# Side-chain replacements in a nanobody designed against an MSMEG_0570 family protein

The target is a bacterial nitrogen starvation response protein of the MSMEG_0570 family, and the sequence used may represent just one domain. The site is largely helical, with a mixture of charged, polar and hydrophobic side chains bordered by loops and a little strand. The binder is a nanobody of 122 residues.

Target sequence: MPETNFQIQWPDGDQELCYSPSLVVKKYFNADQDYSLSEFVALSRTALQDGSDRVKAQFGFPCSKALGQLKIIEDKAKKYSNLSDPKVRLLKFIDVQPTE

Starting nanobody: QVQLVESGGGLVQAGASLRLSCAASGSIFSFGNYTIGWYRQAPGKQRELVAAIIESSSYINYADSVKGRFTISRDRAKNMVYLQMNSLKPEDTAVYYCNFDKEDPYEYHDSWGQGTQVTVSS

The predicted pose of the binder on its target:
């Protein structure tokens, strides 16, 4: 099951490389697009839970790395909760191990 | 392997509507973790997601540029997926592709149609 990463920019310009255990995250987000903080967190929860459920279906256990990534996103989002209309930008997807 | 065939594209004036159809060979809706949707690619640009139905989460995603104007739907009995495109703009001009993804414990499928051209004149 192919993994991917999504690189984001937080409202203060800080960038983070987020993990996904499944390419399904590409169906929830568009690259080079801004999201409100609340929308980004909600979509991340849905997408990473979906990815974890897909891992569970294949291997019998949830993906702790995916759920850990969600926790990191949720905790870091609290830093920006007092801003007026904070935005998170999805910069790009970075696939794991391109063939070369 | 699932084959996908798009239809319904054409040349229209700004403000018009079009309905794209995607016919699938074989049953795509009997599988569990599938995603089906529409992408588009304008000349010199990368392919971008337009709309997707993500069955595993029951979520329907739309690109911001089409929200409120486009609606994705499906007919499980006919193995059909549709994209209703209202209030078309010149920037919607692109080749539109139907896509099907499925992940199973032992199988992965990623299928694309050949594309259908949509051209919106001002």
């Amino acid at each position: 099951m192919p993994e991917t990463n999504f690189q984001i920019q937080w409202p203060d310009g800080d960038q983070e490389l987020c993990y996904s255990p499944s390419l399904v995250v590409k169906k929830y987000f568009n690259a080079d697009q801004d999201y409100s903080l609340s929308e980004f967190v909600a979509l991340s929860r849905t997408a990473l839970q979906d990815g974890s459920d897909r891992v569970k279906a294949q291997f019998g256990f949830p993906c702790s790395k995916a759920l850990g990534q969600l926790k990191i996103i949720e905790d870091k989002a609290k830093k920006y909760s007092n801003l007026s209309d904070p935005k998170v930008r999805l910069l790009k997807f970075i696939d794991v191990q391109p063939t070369e | 392997q699932v084959q996908l065939v798009e239809s319904g594209g054409g040349l229209v004036q700004a403000g018009a509507s079009l309905r794209l159809s995607c016919a699938a060979s074989g049953s795509i809706f009997s599988f569990g973790n599938y995603t089906i949707g529409w992408y588009r690619q304008a000349p010199g640009k990368q392919r971008e997601l337009v709309a997707a139905i993500i069955e595993s989460s029951s979520y329907i995603n739309y690109a911001d540029s089409v929200k409120g104007r486009f609606t994705i739907s499906r007919d499980r009995a006919k193995n059909m997926v549709y994209l209703q495109m209202n209030s078309l703009k010149p920037e919607d001009t692109a080749v539109y592709y139907c896509n099907f993804d499925k992940e199973d414990p032992y199988e992965y499928h990623d299928s694309w149609g050949q594309g259908t051209q949509v051209t919106v004149s001002s």

Residues are numbered sequentially along each chain, without an antibody numbering scheme. Every structure and effect described here is computed, and none has been measured in a laboratory. Each trial is compared with the parent sequence, the best design up to that point, and all replacements are in the binder.

## 1. I54L and N61S

Together, the CDR2 replacements I54L and N61S are computed to be unfavorable. In the parent sequence, Ile54 rests against target Lys27 and Tyr28, while Asn61 hydrogen-bonds to their backbone. Leucine branches differently and serine has a shorter reach, so either could loosen this grip, but the variant cannot be placed reliably enough to tell. Neither is kept.

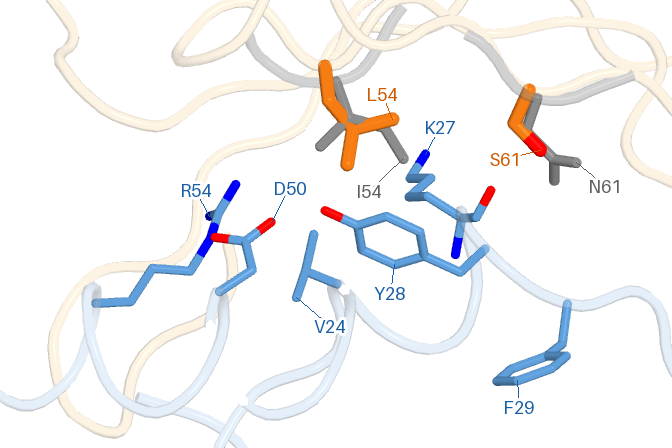
I54L and N61S are overlaid on the parent pose near target Lys27 and Tyr28, with old side chains gray, new ones orange and target residues blue. The close-ups each come from a single predicted structure, whose polar contacts are dashed; the description keeps to bonds found in a majority of the models.

## 2. A52F and N99S

Combining A52F in CDR2 with N99S in CDR3 is computed to be strongly unfavorable. Binder Ala52 only grazes target Lys27, to which Asn99 makes a hydrogen bond. The variant has no trustworthy binding arrangement. A phenyl ring may crowd the lysine, or serine may fall short of it, and the pair is discarded.

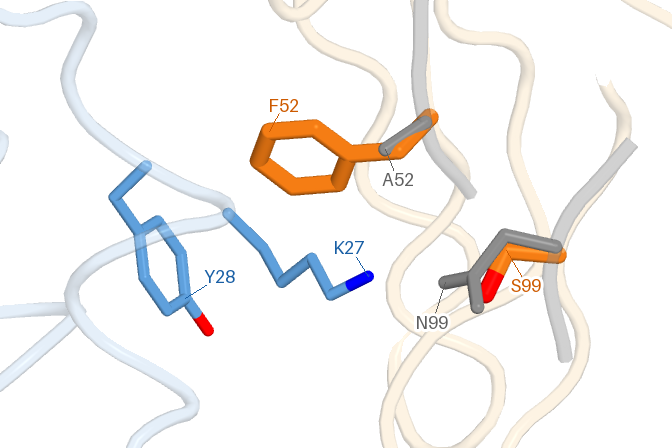
A52F and N99S are laid onto the parent pose beside target Lys27 and Tyr28.

## 3. N33V and I54T

N33V in CDR1, made with I54T, is computed to be highly unfavorable. Binder Asn33 has only a glancing contact with target Arg54. Threonine retains the branching of Ile54 but brings a hydroxyl to a spot that packs against target Lys27 and Tyr28. That could be costly, although the uncertain placement of the variant leaves the cause open. The parent sequence stands.

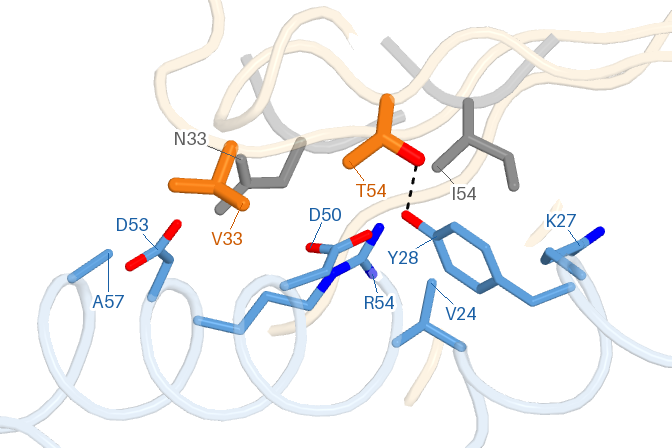
I54T and N33V are shown with target Lys27, Tyr28 and Arg54.

## 4. T35Y and I54D

The pairing of T35Y in CDR1 with I54D is computed to be very unfavorable. Binder Thr35 and Ile54 both lie against target Lys27. Tyrosine needs much more room than threonine, and aspartate substitutes a charge for a hydrophobic surface, so either could spoil the fit. No dependable complex emerges, and both are dropped.

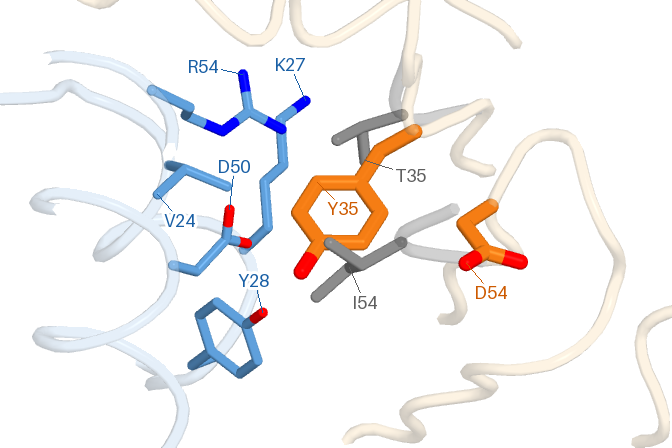
T35Y and I54D are superimposed on the parent pose near target Lys27 and Tyr28.

## 5. A52R and D101G

A52R with the CDR3 replacement D101G is computed to be strongly unfavorable. Glycine removes the salt bridge from binder Asp101 to target Lys27, while arginine puts a long, positive side chain where Ala52 skims that same lysine. Lost attraction and added repulsion are both plausible, though the variant's position on the target is unresolved. Neither is retained.

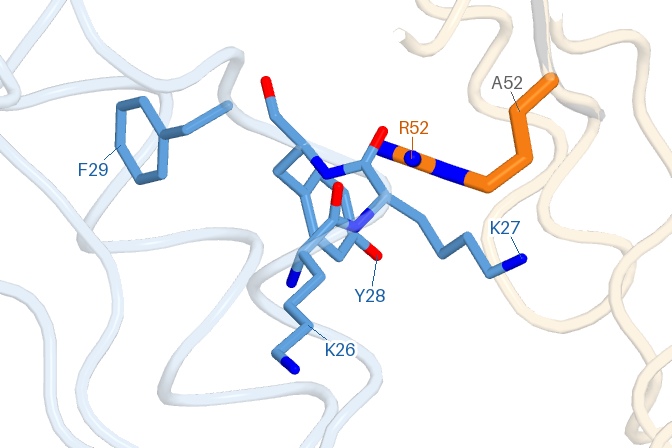
A52R is laid onto the parent pose beside target Lys26, Lys27, Tyr28 and Phe29.

## 6. S58G and D110E

S58G in CDR2 and D110E in CDR3 are together computed to be strongly favorable. Neither position touches the target consistently, before or after, so the contacts do not explain the gain. Glycine permits backbone angles that are difficult for serine and might help CDR2 settle, but the two effects cannot be separated. Both enter the parent sequence.

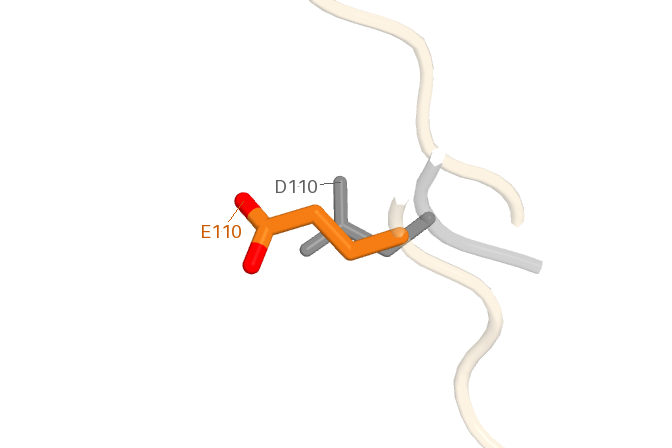
D110E is shown with no target residue close enough to be drawn.

## 7. D101E

On its own, D101E is computed to be favorable. Binder Glu101 keeps the salt bridge that aspartate makes with target Lys27 and also packs against the lysine, as does binder Ala52 in this model. The extra methylene probably lets the carboxylate meet its partner more comfortably without any change in charge. Glu101 is carried forward.

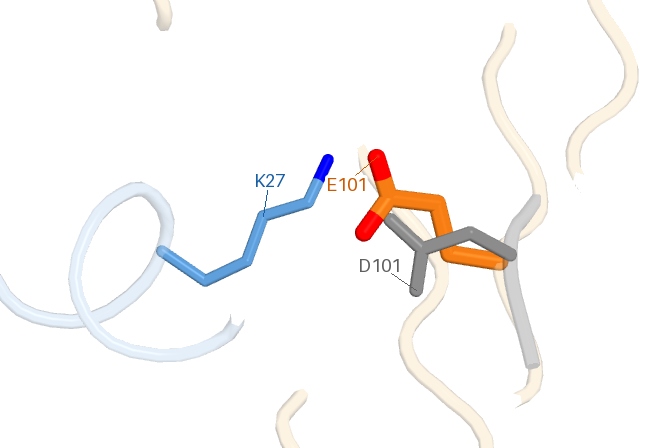
D101E is shown next to target Lys27.

## 8. G32R and N33Y

The adjacent CDR1 replacements G32R and N33Y are computed to be favorable. Binder position 32 makes no lasting target contact as either glycine or arginine. Tyr33, however, packs on target Arg54 and Ala57, whereas asparagine only brushes the arginine. A broad aromatic ring suits the flat guanidinium and aliphatic stem of arginine, making Tyr33 the likelier contributor, although this trial does not isolate it. Binder Ala52 loses its packing on target Lys27. Both replacements join the parent sequence.

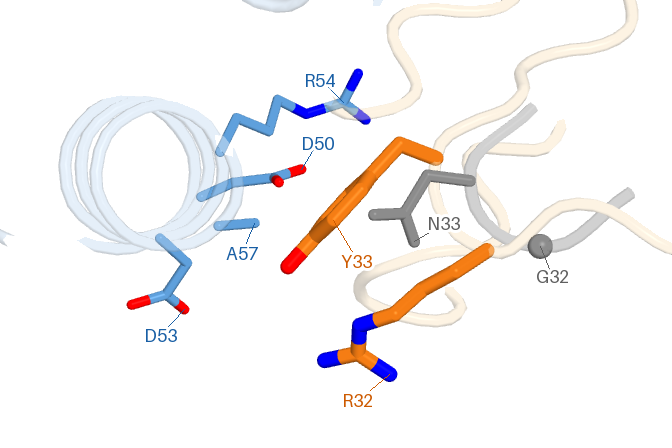
N33Y and G32R are shown with target Asp50, Asp53, Arg54 and Ala57.

## 9. Y33N and E110D

Restoring two starting residues, through Y33N and E110D, is computed to be unfavorable. Binder Asn33 still lies against target Arg54 but misses Ala57, and Glu101 stops packing on target Lys27. Position 110 has no steady contact in either form. The reduced coverage at position 33 could account for the decline, though an indirect effect of Asp110 is possible. Tyr33 and Glu110 stay.

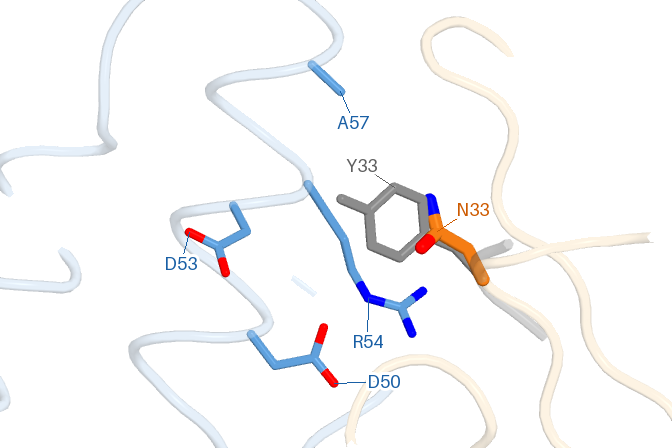
Y33N is shown near target Arg54 and Ala57.

## 10. I54V

The single replacement I54V is computed to be essentially neutral. Binder Val54 packs on target Lys27 and Tyr28 as isoleucine does. Nearby, binder Ala52 gains packing on the lysine and Glu101 loses it, which suggests that these minor contacts can trade off. Valine is hydrophobic and β-branched like isoleucine, a combination that the leucine, threonine and aspartate of the earlier paired trials all lack. With nothing gained, Ile54 remains.

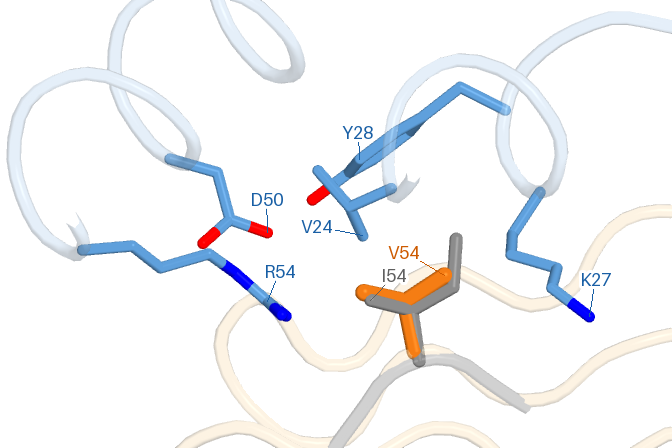
I54V is shown with target Val24, Lys27 and Tyr28.

## 11. N61L

N61L is computed to be severely unfavorable. In the current parent sequence, binder Asn61 hydrogen-bonds to the backbone of target Lys27 and Tyr28, and also to Asn30. Leucine is similar in size, but its side chain cannot form such bonds, and no convincing complex is predicted. Because the replacement is made alone, it argues that the polar amide matters here. Asn61 is retained.

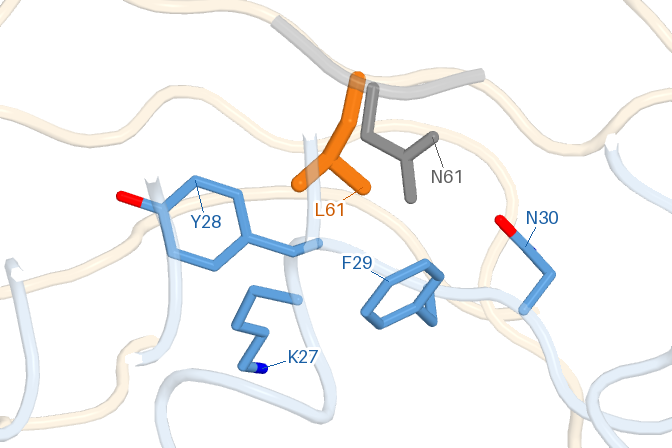
N61L is overlaid on the parent pose beside target Lys27, Tyr28, Phe29 and Asn30.

## 12. T35Y and I54N

When T35Y accompanies I54N, the result is computed to be very unfavorable. The parent's Thr35 packs on target Lys27, and its Ile54 on Lys27 and Tyr28, but the variant finds no clear seat on the target. As in trial 4, a bulky ring arrives together with a polar residue at position 54. Omitting the negative charge brings no rescue, yet crowding and lost hydrophobic packing remain equally possible causes. Both are rejected.

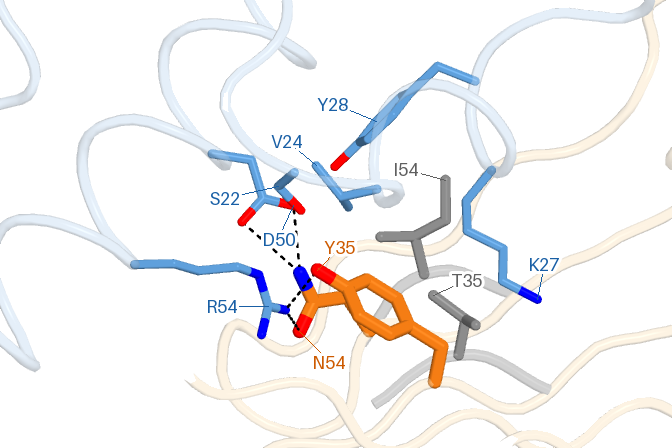
T35Y and I54N are shown with target Val24, Lys27 and Tyr28.

## 13. Y33N and E103D

Y33N combined with E103D in CDR3 is computed to be strongly unfavorable. Binder Glu103 packs on target Met1, hydrogen-bonds to Ser22 and forms a salt bridge with Arg54. The shorter aspartate keeps that bridge and lies against the arginine, but gives up Met1 and Ser22. Meanwhile, binder Asn33 scarcely meets target Arg54 and leaves Ala57. The drop exceeds that in trial 9, which also includes Y33N, suggesting that glutamate's reach matters as well as its charge. The parent sequence is unchanged.

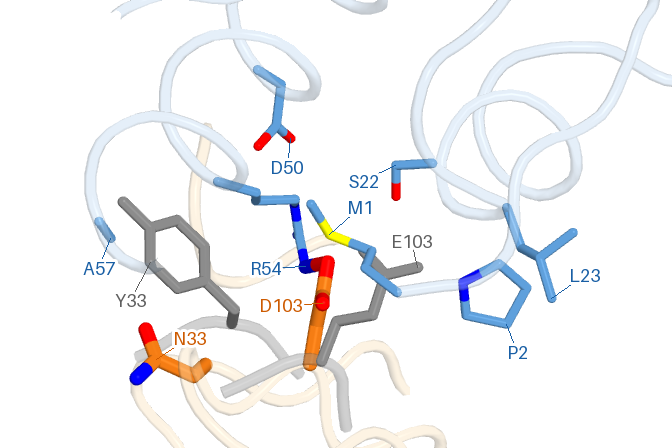
E103D and Y33N are shown with target Met1, Ser22, Arg54 and Ala57.

## 14. S57P and Y108F

S57P in CDR2 and Y108F in CDR3 are jointly computed to be highly unfavorable. Binder Ser57 hydrogen-bonds to and packs on target Tyr28, whereas proline only skims Tyr28 and Asp50. The neighboring binder Ser56 also loses its hydrogen bonds to target Asp50 and Arg54. Binder Phe108 preserves tyrosine's packing on target Pro2 and Leu23. The contacts therefore point toward proline, which may distort the loop, although neither replacement is tested alone. Neither is adopted.

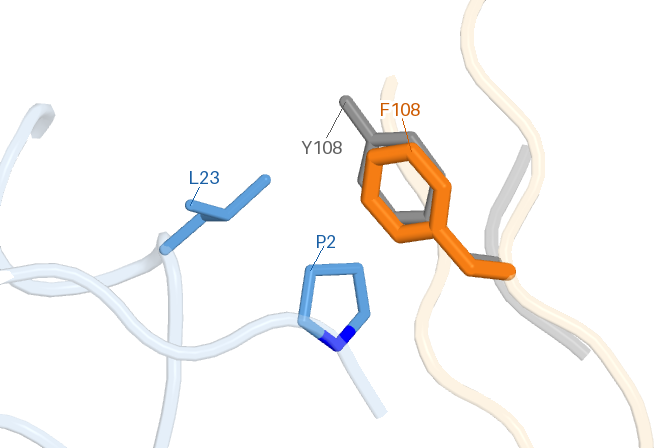
Y108F is shown beside target Pro2 and Leu23.

## 15. Y33D

By itself, Y33D is computed to be strongly unfavorable. Tyrosine's packing on target Arg54 and Ala57 disappears, and aspartate makes no stable contact in its place. Around target Lys27, binder Tyr39 and Ala52 gain packing while Glu101 loses it. An acid might seem a natural partner for Arg54, but target Asp50 and Asp53 are also nearby and may repel it. This part of the helix appears better served by an aromatic surface, and Tyr33 is kept.

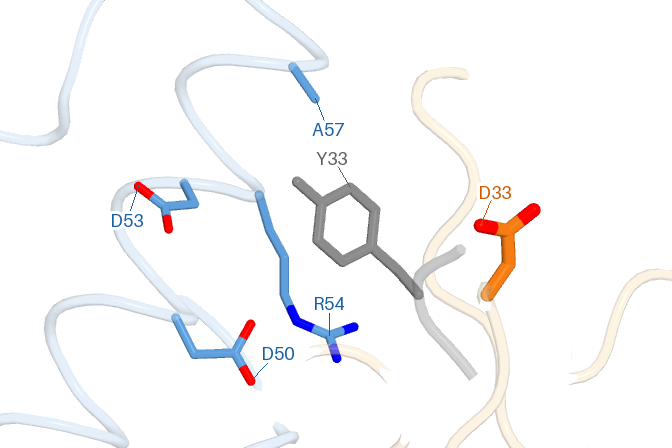
Y33D is shown with target Asp50, Asp53, Arg54 and Ala57.

## 16. Y59H and N61P

The CDR2 pair Y59H and N61P is computed to be very unfavorable. Binder His59 continues tyrosine's packing on target Tyr28 and Leu43. Pro61, in contrast, hardly touches target Lys27 and forfeits asparagine's hydrogen bonds to Asn30 and to the backbone of Lys27 and Tyr28. This agrees with the N61L result, though the smaller ring at position 59 may share the cost. Both are set aside.

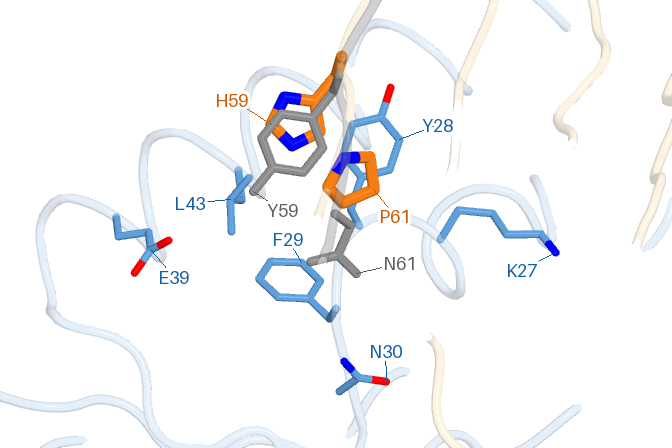
Y59H and N61P are shown with target Lys27, Tyr28, Asn30 and Leu43.

## 17. Y33N and E101D

Reverting through Y33N and E101D is computed to be strongly unfavorable. Binder Asn33 holds no steady contact where tyrosine covers target Arg54 and Ala57. Binder Asp101 retains the salt bridge to target Lys27 without glutamate's packing. The loss is consistent with the gains in trials 7 and 8, and probably reflects a poorer fit at both positions. Tyr33 and Glu101 remain.

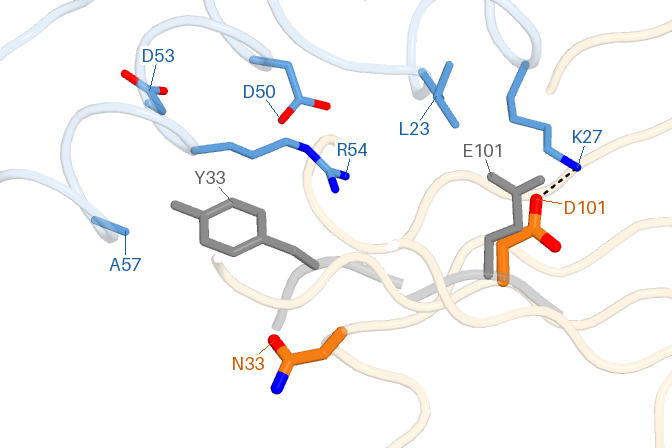
Y33N and E101D are shown with target Lys27, Arg54 and Ala57.

## 18. S56F and S57D

Replacing adjacent CDR2 serines, through S56F and S57D, is computed to be severely unfavorable. Binder Ser56 hydrogen-bonds to target Asp50 and Arg54, while Ser57 bonds to and rests on Tyr28. Phenylalanine exchanges a hydroxyl for bulk, and aspartate brings a negative charge near target Asp50. Either could disrupt the loop's fit, but the predicted arrangement is too uncertain to distinguish them. Both serines stay.

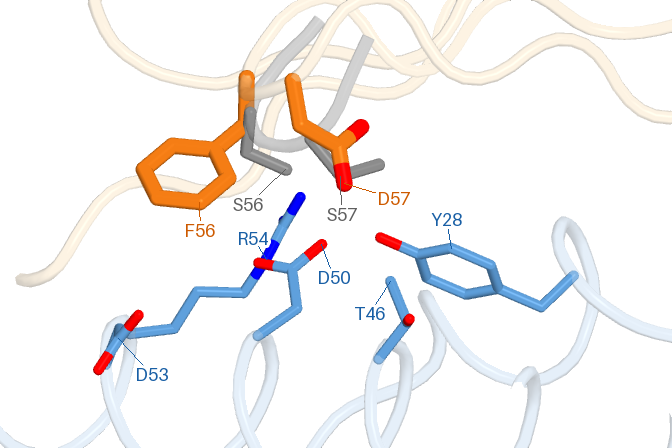
S56F and S57D are laid onto the parent pose near target Tyr28, Asp50 and Arg54.

## What the target wants from a binder

The best design is the one produced in trial 8, carrying G32R, N33Y, S58G, D101E and D110E. It is computed to be far more favorable than the starting nanobody, and its interface is predicted with confidence.

Final nanobody: QVQLVESGGGLVQAGASLRLSCAASGSIFSFRYYTIGWYRQAPGKQRELVAAIIESSGYINYADSVKGRFTISRDRAKNMVYLQMNSLKPEDTAVYYCNFEKEDPYEYHESWGQGTQVTVSS

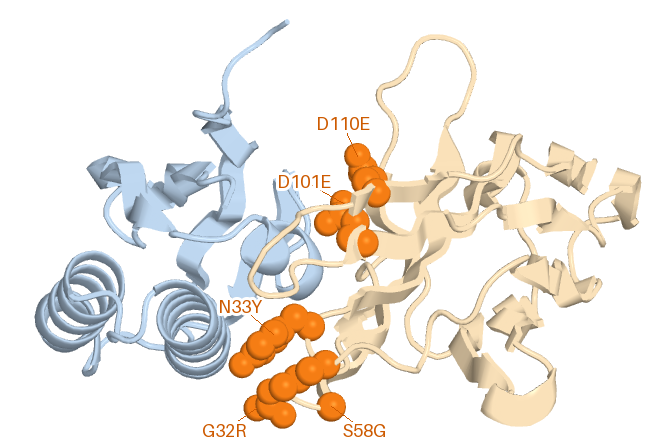
The whole final complex is shown with the target in pale blue, the binder in pale orange and the side chains that differ from the start as orange spheres.

The predictions favor a close, partly polar enclosure around target Lys27. Binder Glu101 supplies a salt bridge and is preferred to aspartate, Tyr39 and Asn99 supply hydrogen bonds, and Thr35, Leu49 and Ile54 provide packing. Position 54 accepts isoleucine or valine. Position 61 favors asparagine, whose amide can engage target Asn30 and the backbone of Lys27 and Tyr28.

Around target Arg54, the predictions favor tyrosine at binder position 33, extending to target Ala57, and glutamate at 103, reaching target Met1 and Ser22. The small hydroxyl side chains of binder Ser56 and Ser57 link target Asp50, Arg54 and Tyr28. Binder Tyr59 and Tyr108 add aromatic packing, while Asp64 and Pro105, never varied, meet target Gln33 and Gln58 respectively. Binder Gly58 and Glu110 are favored as a pair despite lacking steady target contact.

The clearest replacements to avoid are aspartate at binder position 33 and leucine at 61, each computed to be strongly unfavorable alone. On the weaker evidence of paired replacements, the predictions also disfavor bulk at 35, 52 or 56, polar residues at 54, proline at 57 or 61, an acid at 57, and shorter side chains at 99 or 103.